A nanobody against the addiction module toxin RelE

The starting design is a nanobody that lays its CDR3 along a strand of RelE, an addiction module toxin from Bacillota, and rests against a neighboring helix. Structures and outcomes alike come from computational assessment of the interface, not from experiment.

Target sequence: MVKIANKFDSSNPLTKEMNELVNKFIAGNSNPGVGSKHLFNGVYELRSRNGARVYYRMVDDTMEILGKSDKNTQQKVIDILMKMYD

Starting nanobody: QVQLVESGGRLVQTGGSLRLSCAASGDISSISRMGWFRQAPGKEREFVAAIERYGGSTYYADSVAGRFTISRDNAKNTVALQMNSLKPEDTAIYYCAAWAEISEDTYKFYWGQGTQVTVSS

The two are predicted to dock like this:
């Protein structure tokens, strides 16, 4: 998994939002206003209101978390994922 | 591997009530959440309700909030969906679902075979 910063520990308020993003996805993608953005080659992005980003793919019925970022580190993580999964 | 067995689907009248049940067996120690989805003819499968294994947090689709209640018996690894005030638009195949954390960043989704719920006018 791609993690640009170790600040996604329990002291970071975005850590809670990232967990909530995954929980909403598990609850269902059909909820309006809570969705995934397709990036490339089946890699998707979940976004929160406060800048949390979670990157994932589906392999059959398996969800794999590929990376996490905030708004400021988003492009660095996406660039790495493109090299690994493009 | 996880097996999910649903029961309880049947024909009921509008305004009626129905209770669905789902039992999980197999490698259930990694299951973190169980829940229900439904699929009506000609529509995409949609989320209905889910419950966490720990802490008891519940989640509901807006279309069923206040009418449906999900509950869990951790000792028996079962979940139930109590459906009240049923409407014809609740007619669908209801699927039990389970989410298992296989590793820190990997989640496996398991599905039951479905049970038919039909709500007549």
């Amino acid at each position: 998994m791609v993690k640009i910063a170790n600040k996604f520990d329990s002291s970071n308020p975005l850590t809670k939002e990232m967990n909530e993003l995954v929980n909403k996805f598990i609850a269902g993608n059909s909820n309006p206003g809570v969705g995934s953005k397709h990036l490339f080659n089946g890699v998707y992005e979940l976004r929160s209101r406060n800048g949390a980003r979670v990157y994932y793919r589906m392999v059959d019925d398996t969800m794999e978390i590929l990376g996490k970022s905030d708004k400021n580190t988003q492009q660095k993580v996406i660039d790495i994922l493109m090299k690994m999964y493009d | 591997q996880v097996q999910l067995v649903e029961s309880g689907g049947r024909l009921v009248q509008t305004g009626g009530s129905l209770r669905l049940s789902c039992a999980a067996s197999g490698d259930i120690s990694s299951i973190s959440r169980m829940g229900w989805f439904r699929q009506a003819p000609g529509k995409e499968r949609e989320f209905v309700a889910a419950i966490e294994r720990y802490g008891g947090s519940t989640y509901y689709a807006d279309s069923v909030a206040g009418r449906f209640t999900i509950s869990r018996d951790n000792a028996k690894n079962t979940v139930a969906l109590q459906m009240n005030s049923l409407k014809p638009e609740d007619t669908a195949i209801y699927y039990c679902a389970a989410w298992a954390e296989i590793s820190e960043d990997t989640y496996k989704f398991y599905w039951g075979q479905g049970t038919q719920v039909t709500v007549s006018s």

Numbering runs sequentially along each chain, without an antibody scheme. The binder's Asp105, Tyr107 and Phe109 make backbone hydrogen bonds to target Ile65, Met63 and Asp61, respectively. The two rings cover a hydrophobic patch formed by target Val22, Ile26, Met58, Met63 and Ile65, and binder Trp99 hydrogen-bonds to the backbone of that Ile26. Around this core, binder Arg33 bonds to target Asn23, binder Phe47 lies against target Ala27 and Gly28, and binder Glu104 forms a salt bridge with target Lys3. Each step mutates the running best, initially this design.

1. Asp105→Ser with Tyr107→His is predicted to leave binding about the same. Both backbone bonds survive, though the smaller histidine loses target Val22 and the serine stops packing against target Ile65. Binder Trp99 picks up target Met63, which may compensate. Neither mutation is kept.

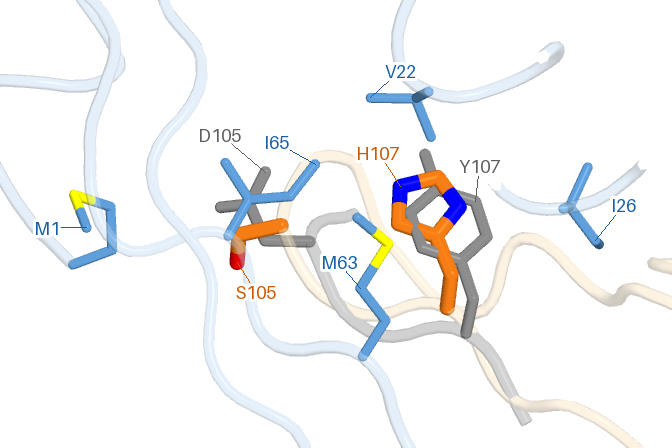
Tyr107→His and Asp105→Ser near target Met1, Val22, Met63 and Ile65, with old side chains gray, new ones orange and target residues blue. Here and below, any dashes link polar atoms that lie close in one sampled model; a bond that most other predictions lack is treated as absent in the text.

2. Arg33→Lys with Tyr107→Thr is expected to hurt binding. The variant cannot be placed reliably, so its contacts are unknown. Lysine may not reproduce arginine's hydrogen bonds to target Asn23, and threonine offers the hydrophobic patch much less surface than tyrosine.

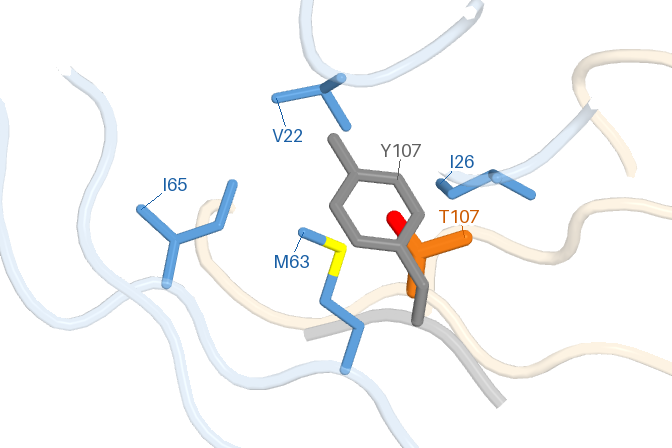
Tyr107→Thr beside target Val22, Ile26, Met63 and Ile65.

3. Arg33→His and Tyr107→Ser together are predicted to impair binding. Again there is no dependable model of the complex. This step and the last both trade the ring at binder position 107 for a small polar group, a plausible cause, but both also change position 33.

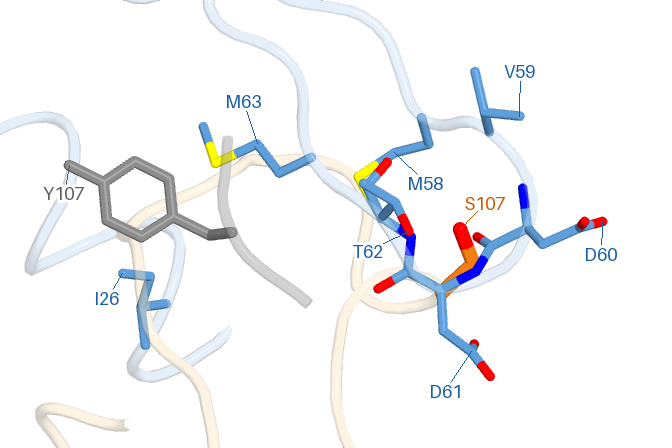
Tyr107→Ser, overlaid on the earlier pose, with target Ile26 and Met58 through Met63.

4. Pairing Tyr59→Phe in CDR2 with Lys108→Phe in CDR3 is predicted to be harmful. The original tyrosine only grazes target Asn23, and the lysine makes little contact with target Asp61 and Thr62. The variant's placement is uncertain, and these marginal contacts do not explain the loss.

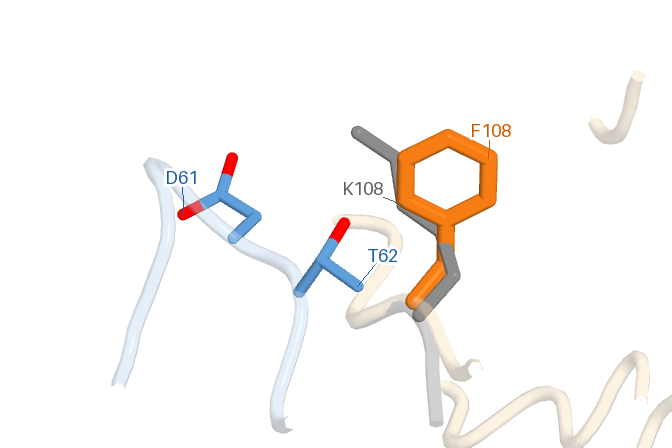
Lys108→Phe, superposed on the earlier pose, near target Asp61 and Thr62.

5. With Arg33→Leu and Glu104→Asp, predicted binding hardly changes. Leucine replaces the hydrogen bonds to target Asn23 with packing against that residue and target Ile26, while binder Glu52 takes over bonding to the asparagine. The shorter Asp104 exchanges the salt bridge to target Lys3 for a backbone hydrogen bond. Neither original side chain seems essential, but the starting design stays.

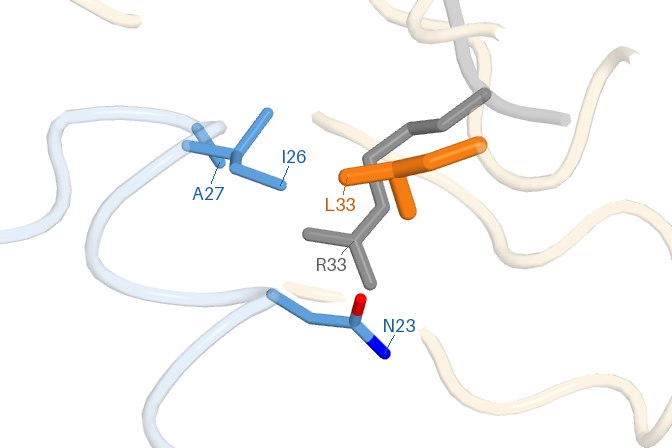
Arg33→Leu facing target Asn23, Ile26 and Ala27.

6. Thr106→Ile plus Tyr107→Trp is expected to hurt binding. No trustworthy pose emerges. Binder Thr106 only skims the target strand, whereas Tyr107 fits between strand and helix, so the bulkier indole may be too much for that space.

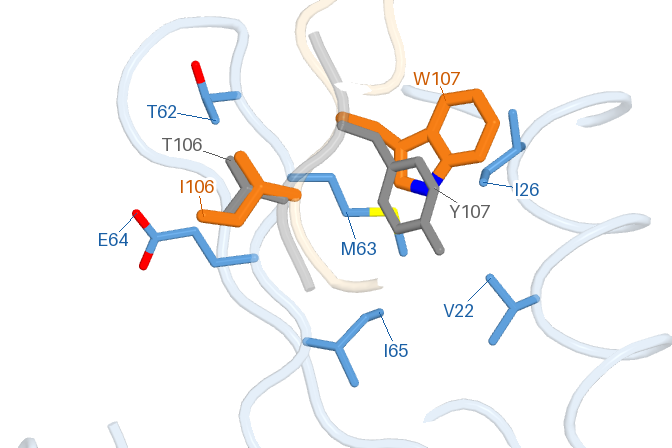
Tyr107→Trp and Thr106→Ile with target Val22, Ile26 and Thr62 through Ile65.

7. Arg33→Ile with Trp99→Leu is predicted to be harmless, without a gain that would carry it forward. Both aliphatic side chains settle against target Val22 and Ile26, giving up their predecessors' hydrogen bonds. Binder Phe47 now reaches target Ile26 and binder Tyr59 bonds to target Asn23, which may balance the exchange.

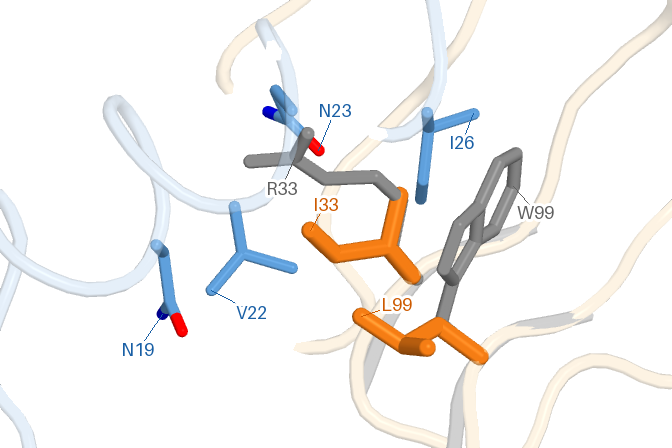
Arg33→Ile and Trp99→Leu near target Val22, Asn23 and Ile26, with the old binder overlaid on the new pose.

8. Arg33→Thr with Phe109→Arg is predicted to improve binding greatly, and this becomes the running best. Arg109 gives up phenylalanine's hydrophobic contacts but keeps the backbone bond to target Asp61 and adds a salt bridge to it. The pose shifts: binder Thr33 moves onto target Ile26 and Ala27, binder Ala50 and Tyr59 meet that alanine too, and binder Trp99 reaches target Met58. Binder Glu104 loses its bridge to target Lys3. The new charge pair is an attractive explanation, though this step cannot separate the two mutations.

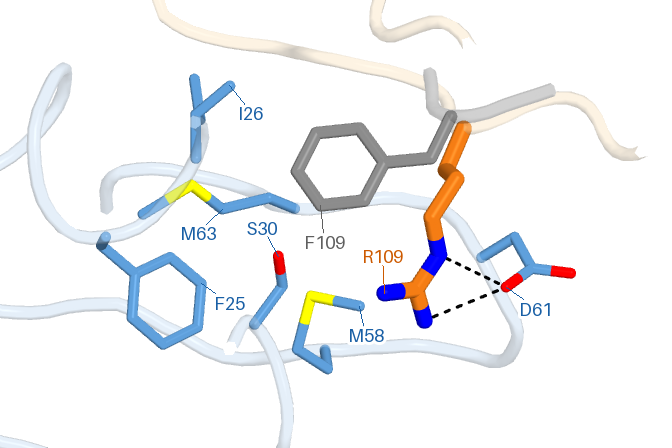
Phe109→Arg among target Ile26, Ser30, Met58, Asp61 and Met63.

9. The combination of Trp99→Met and Asp105→Trp is predicted to impair binding. Trp99 had spanned target Ile26, Ser30, Met58 and Met63; methionine touches only Ile26 and cannot donate the hydrogen bond to its backbone. Binder Thr33 also loses that isoleucine. The new Trp105 spreads over target Met1, Ala5, Ile65 and Gly67, apparently without making up for the thinner core.

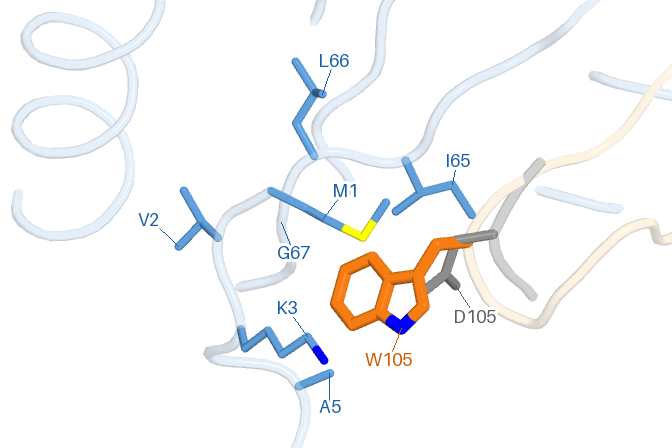
Asp105→Trp beside target Met1, Ala5, Ile65 and Gly67.

10. Tyr59→Phe with Asp105→Pro is expected to hurt binding badly. The contacts do not show why: Phe59 still meets target Ala27, and Pro105 keeps the backbone bond to target Ile65. Proline restricts the backbone and lacks an amide hydrogen, so it may strain this strand-like stretch of CDR3.

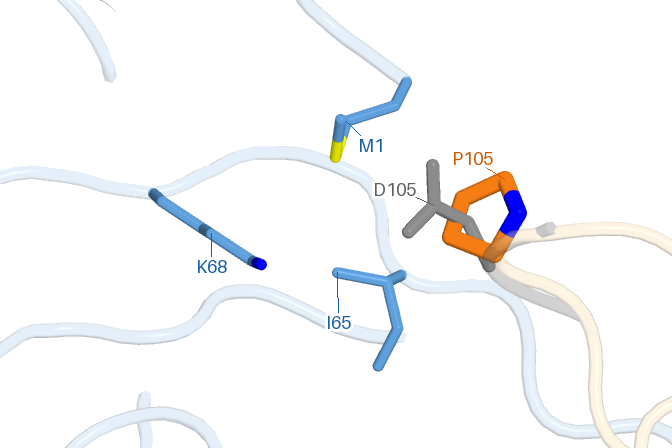
Asp105→Pro with target Met1, Ile65 and Lys68.

11. Tyr54→Ser and Arg109→Leu are together predicted to be very harmful. Binder position 54 has no consistent target contact in either form, which points toward 109. Leucine retains the backbone bond to target Asp61 but loses the salt bridge and packing, and binder Trp111 loses its hydrogen bond to the same aspartate. Binder Thr33 and Trp99 shed packing too, suggesting that the arginine steadies the wider interface.

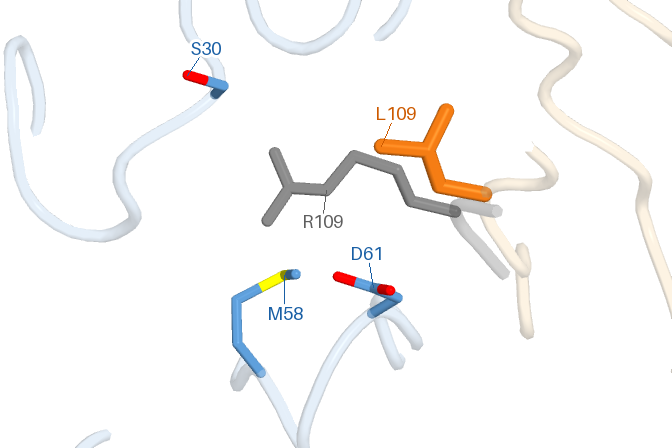
Arg109→Leu near target Ser30, Met58 and Asp61.

12. Tyr107→Arg with Lys108→Asp is predicted to impair binding severely. Without a reliable pose, any explanation is tentative. Arginine would bring charge to the patch of target Val22, Ile26 and Met63, while aspartate would put an acid near target Asp61.

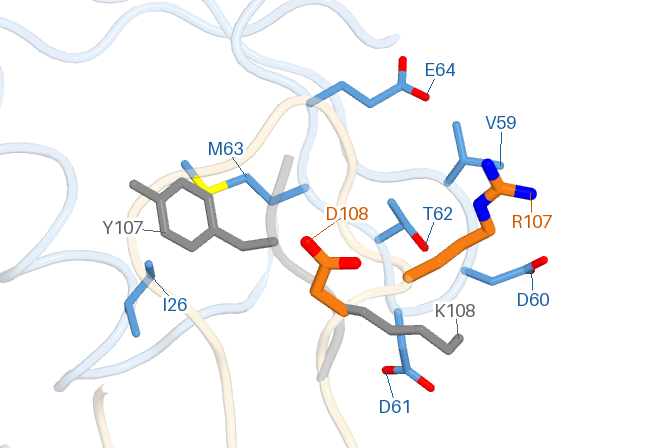
Tyr107→Arg and Lys108→Asp, overlaid on the earlier pose, with target Ile26 and Val59 through Glu64.

13. Combining Trp99→Tyr with Asp105→Gly is expected to hurt. Tyrosine preserves the hydrogen bond and packing with target Ile26 but misses target Ser30, Met58 and Met63. Glycine keeps its backbone bond and loses target Met1. Reduced coverage by the smaller ring, a more flexible CDR3, or both could be responsible.

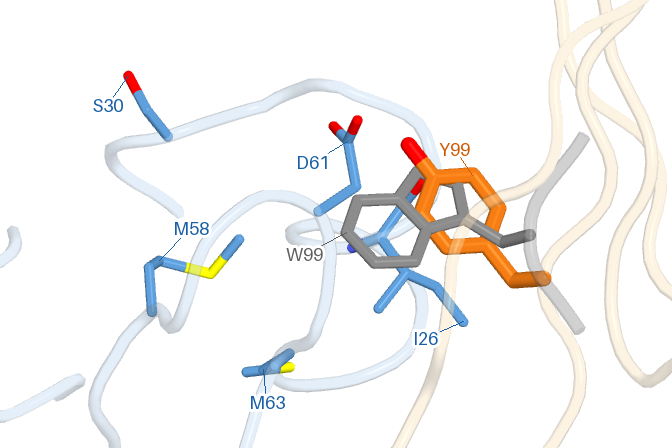
Trp99→Tyr among target Ile26, Ser30, Met58 and Met63.

14. Ala50→Gly with Tyr107→His is expected to help, and both mutations enter the running best. Gly50 nearly loses touch with target Ala27, while His107 keeps target Val22 and Met63 but loses Ile26. The gains lie elsewhere: binder Tyr59 reaches target Gly28, and binder Glu104 recovers its salt bridge to target Lys3. Removing the methyl group may let CDR2 settle more comfortably at the end of the helix.

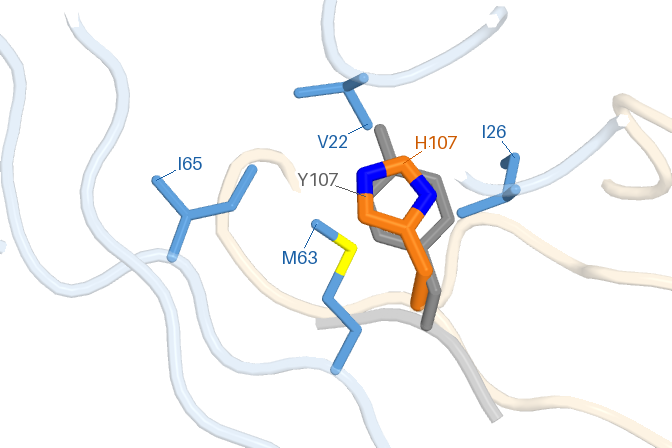
Tyr107→His against target Val22, Ile26, Met63 and Ile65.

15. Ser32→Gln with the reversion His107→Tyr is predicted to improve binding, and both are carried forward. Tyrosine covers target Val22, Ile26 and Ile65 while holding the backbone bond to target Met63. Gln32 only brushes the helix, but binder Glu52 now meets target Asn23, and binder Trp99 adds a hydrogen bond to target Ser30 and packing against target Asp61. The result suggests that the previous gain owed more to Gly50 than to histidine, although no variant isolates it.

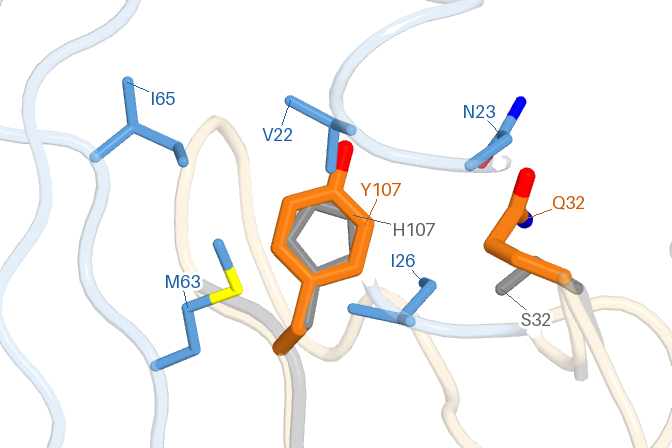
His107→Tyr and Ser32→Gln with target Val22, Asn23, Ile26, Met63 and Ile65.

16. Tyr59→Phe plus Glu104→Leu is predicted to be neutral and is not kept. Phenylalanine stays against target Lys24 and Ala27 while losing Gly28, and leucine gives up the salt bridge to target Lys3. Neither the hydroxyl nor that charge pair appears to matter much here. Tolerance of Phe59 also casts more suspicion on its partners in steps 4 and 10.

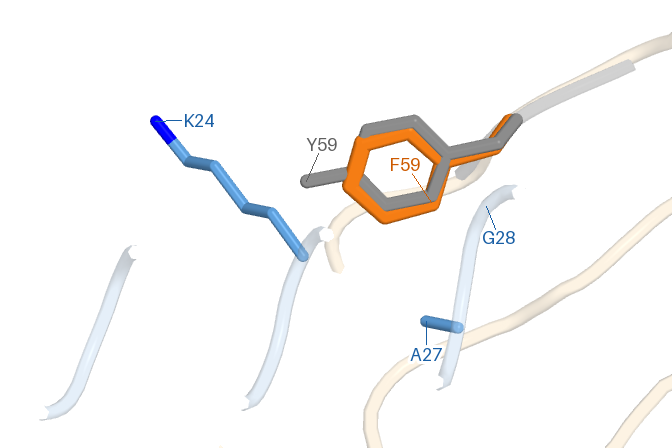
Tyr59→Phe beside target Lys24, Ala27 and Gly28.

17. Asp105→Trp and Tyr107→Phe are expected to make little difference, so the running best stands. Phe107 reproduces tyrosine's contacts, implying that the ring matters more than the hydroxyl. Trp105 trades salt bridges with target Lys3 and Lys68 for packing against target Met1, with its backbone bond intact. Its acceptance here makes Trp99→Met the likelier problem in step 9.

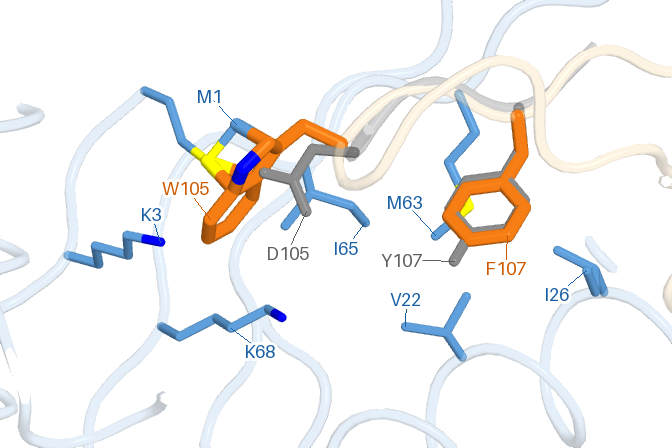
Asp105→Trp and Tyr107→Phe near target Met1, Lys3, Val22, Ile26, Ile65 and Lys68.

18. Thr33→Gly with Arg109→Gln is predicted to impair binding sharply. Glycine forfeits threonine's hydrogen bond to the backbone of target Ile26 and nearly all its packing. Glutamine retains only the backbone bond to target Asp61, losing the salt bridge and a hydrogen bond to target Ser30. Binder Trp99 and Trp111 lose contacts in the same area. The resemblance to step 11 argues for the arginine's importance, though losing Thr33 may contribute.

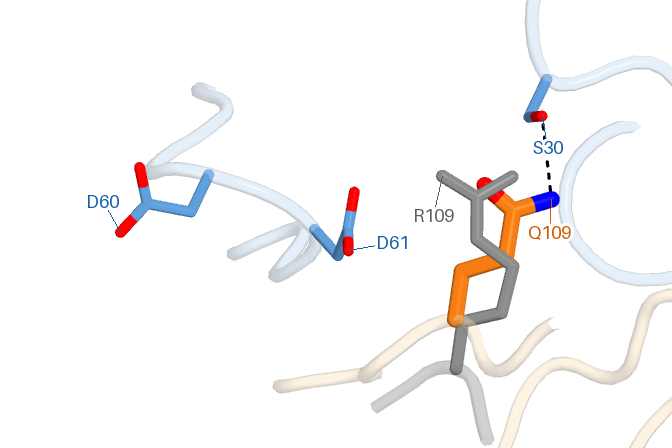
Arg109→Gln with target Ser30, Asp60 and Asp61.

19. Tyr59→Val with Thr106→Ile is predicted to be harmless but no better, and is not adopted. Valine keeps target Gly28 while losing Lys24 and Ala27, and binder Trp99 loses its bond to the backbone of target Ile26. Ile106 gains packing against target Glu64, perhaps offsetting this. Its tolerance here hints that Trp107 was the difficulty in step 6.

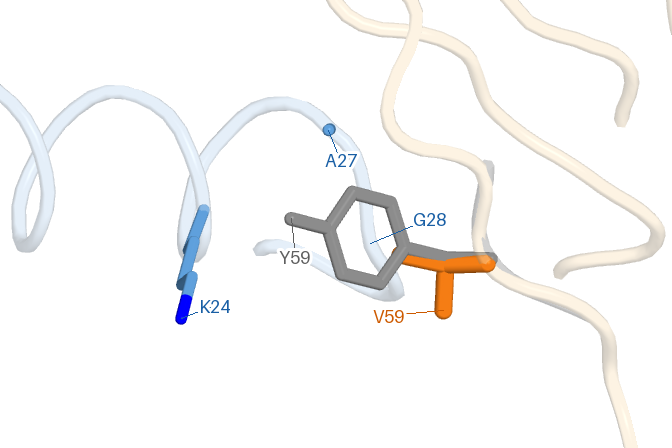
Tyr59→Val near target Lys24, Ala27 and Gly28.

The best design overall is the one from step 15, carrying Ser32→Gln, Arg33→Thr, Ala50→Gly and Phe109→Arg. It is predicted to bind far better than the start, and its interface is modelled with confidence.

Final nanobody: QVQLVESGGRLVQTGGSLRLSCAASGDISSIQTMGWFRQAPGKEREFVAGIERYGGSTYYADSVAGRFTISRDNAKNTVALQMNSLKPEDTAIYYCAAWAEISEDTYKRYWGQGTQVTVSS

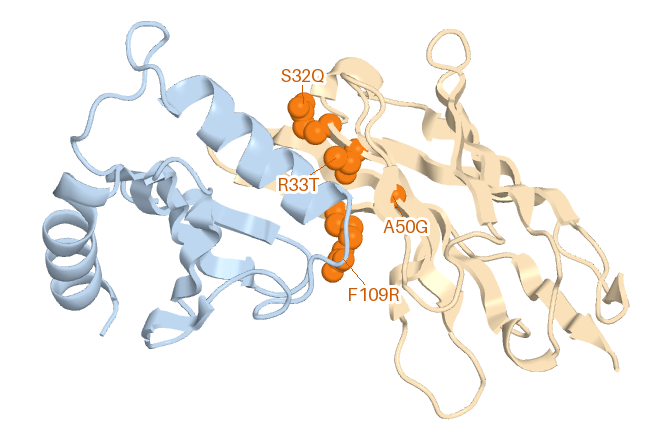
The final complex, with the target pale blue, the binder pale orange and side chains that differ from the start as orange spheres.

For this target, the predictions favor a CDR3 whose backbone at positions 105, 107 and 109 pairs with target Ile65, Met63 and Asp61. They favor arginine at binder 109 to engage target Asp61 and Ser30, and tyrosine or phenylalanine at binder 107 to cover the hydrophobic patch, with histidine tolerated. Once the arginine is present, tryptophan is preferred at binder 99, where it spans helix and sheet. Against the end of the target helix, the favored binder residues are small, Thr33 and Gly50, though each arrived with a partner mutation. Binder positions 59, 104, 105 and 106 allow more variety, and salt bridges to target Lys3 and Lys68 look optional.

Judging from paired mutations, the predictions disfavor leucine or glutamine in place of the binder's Arg109, methionine or tyrosine in place of its Trp99, and proline at 105. They also argue against serine, threonine, arginine or tryptophan at binder 107 and, less certainly, against replacing its Lys108 with an aromatic or acidic residue.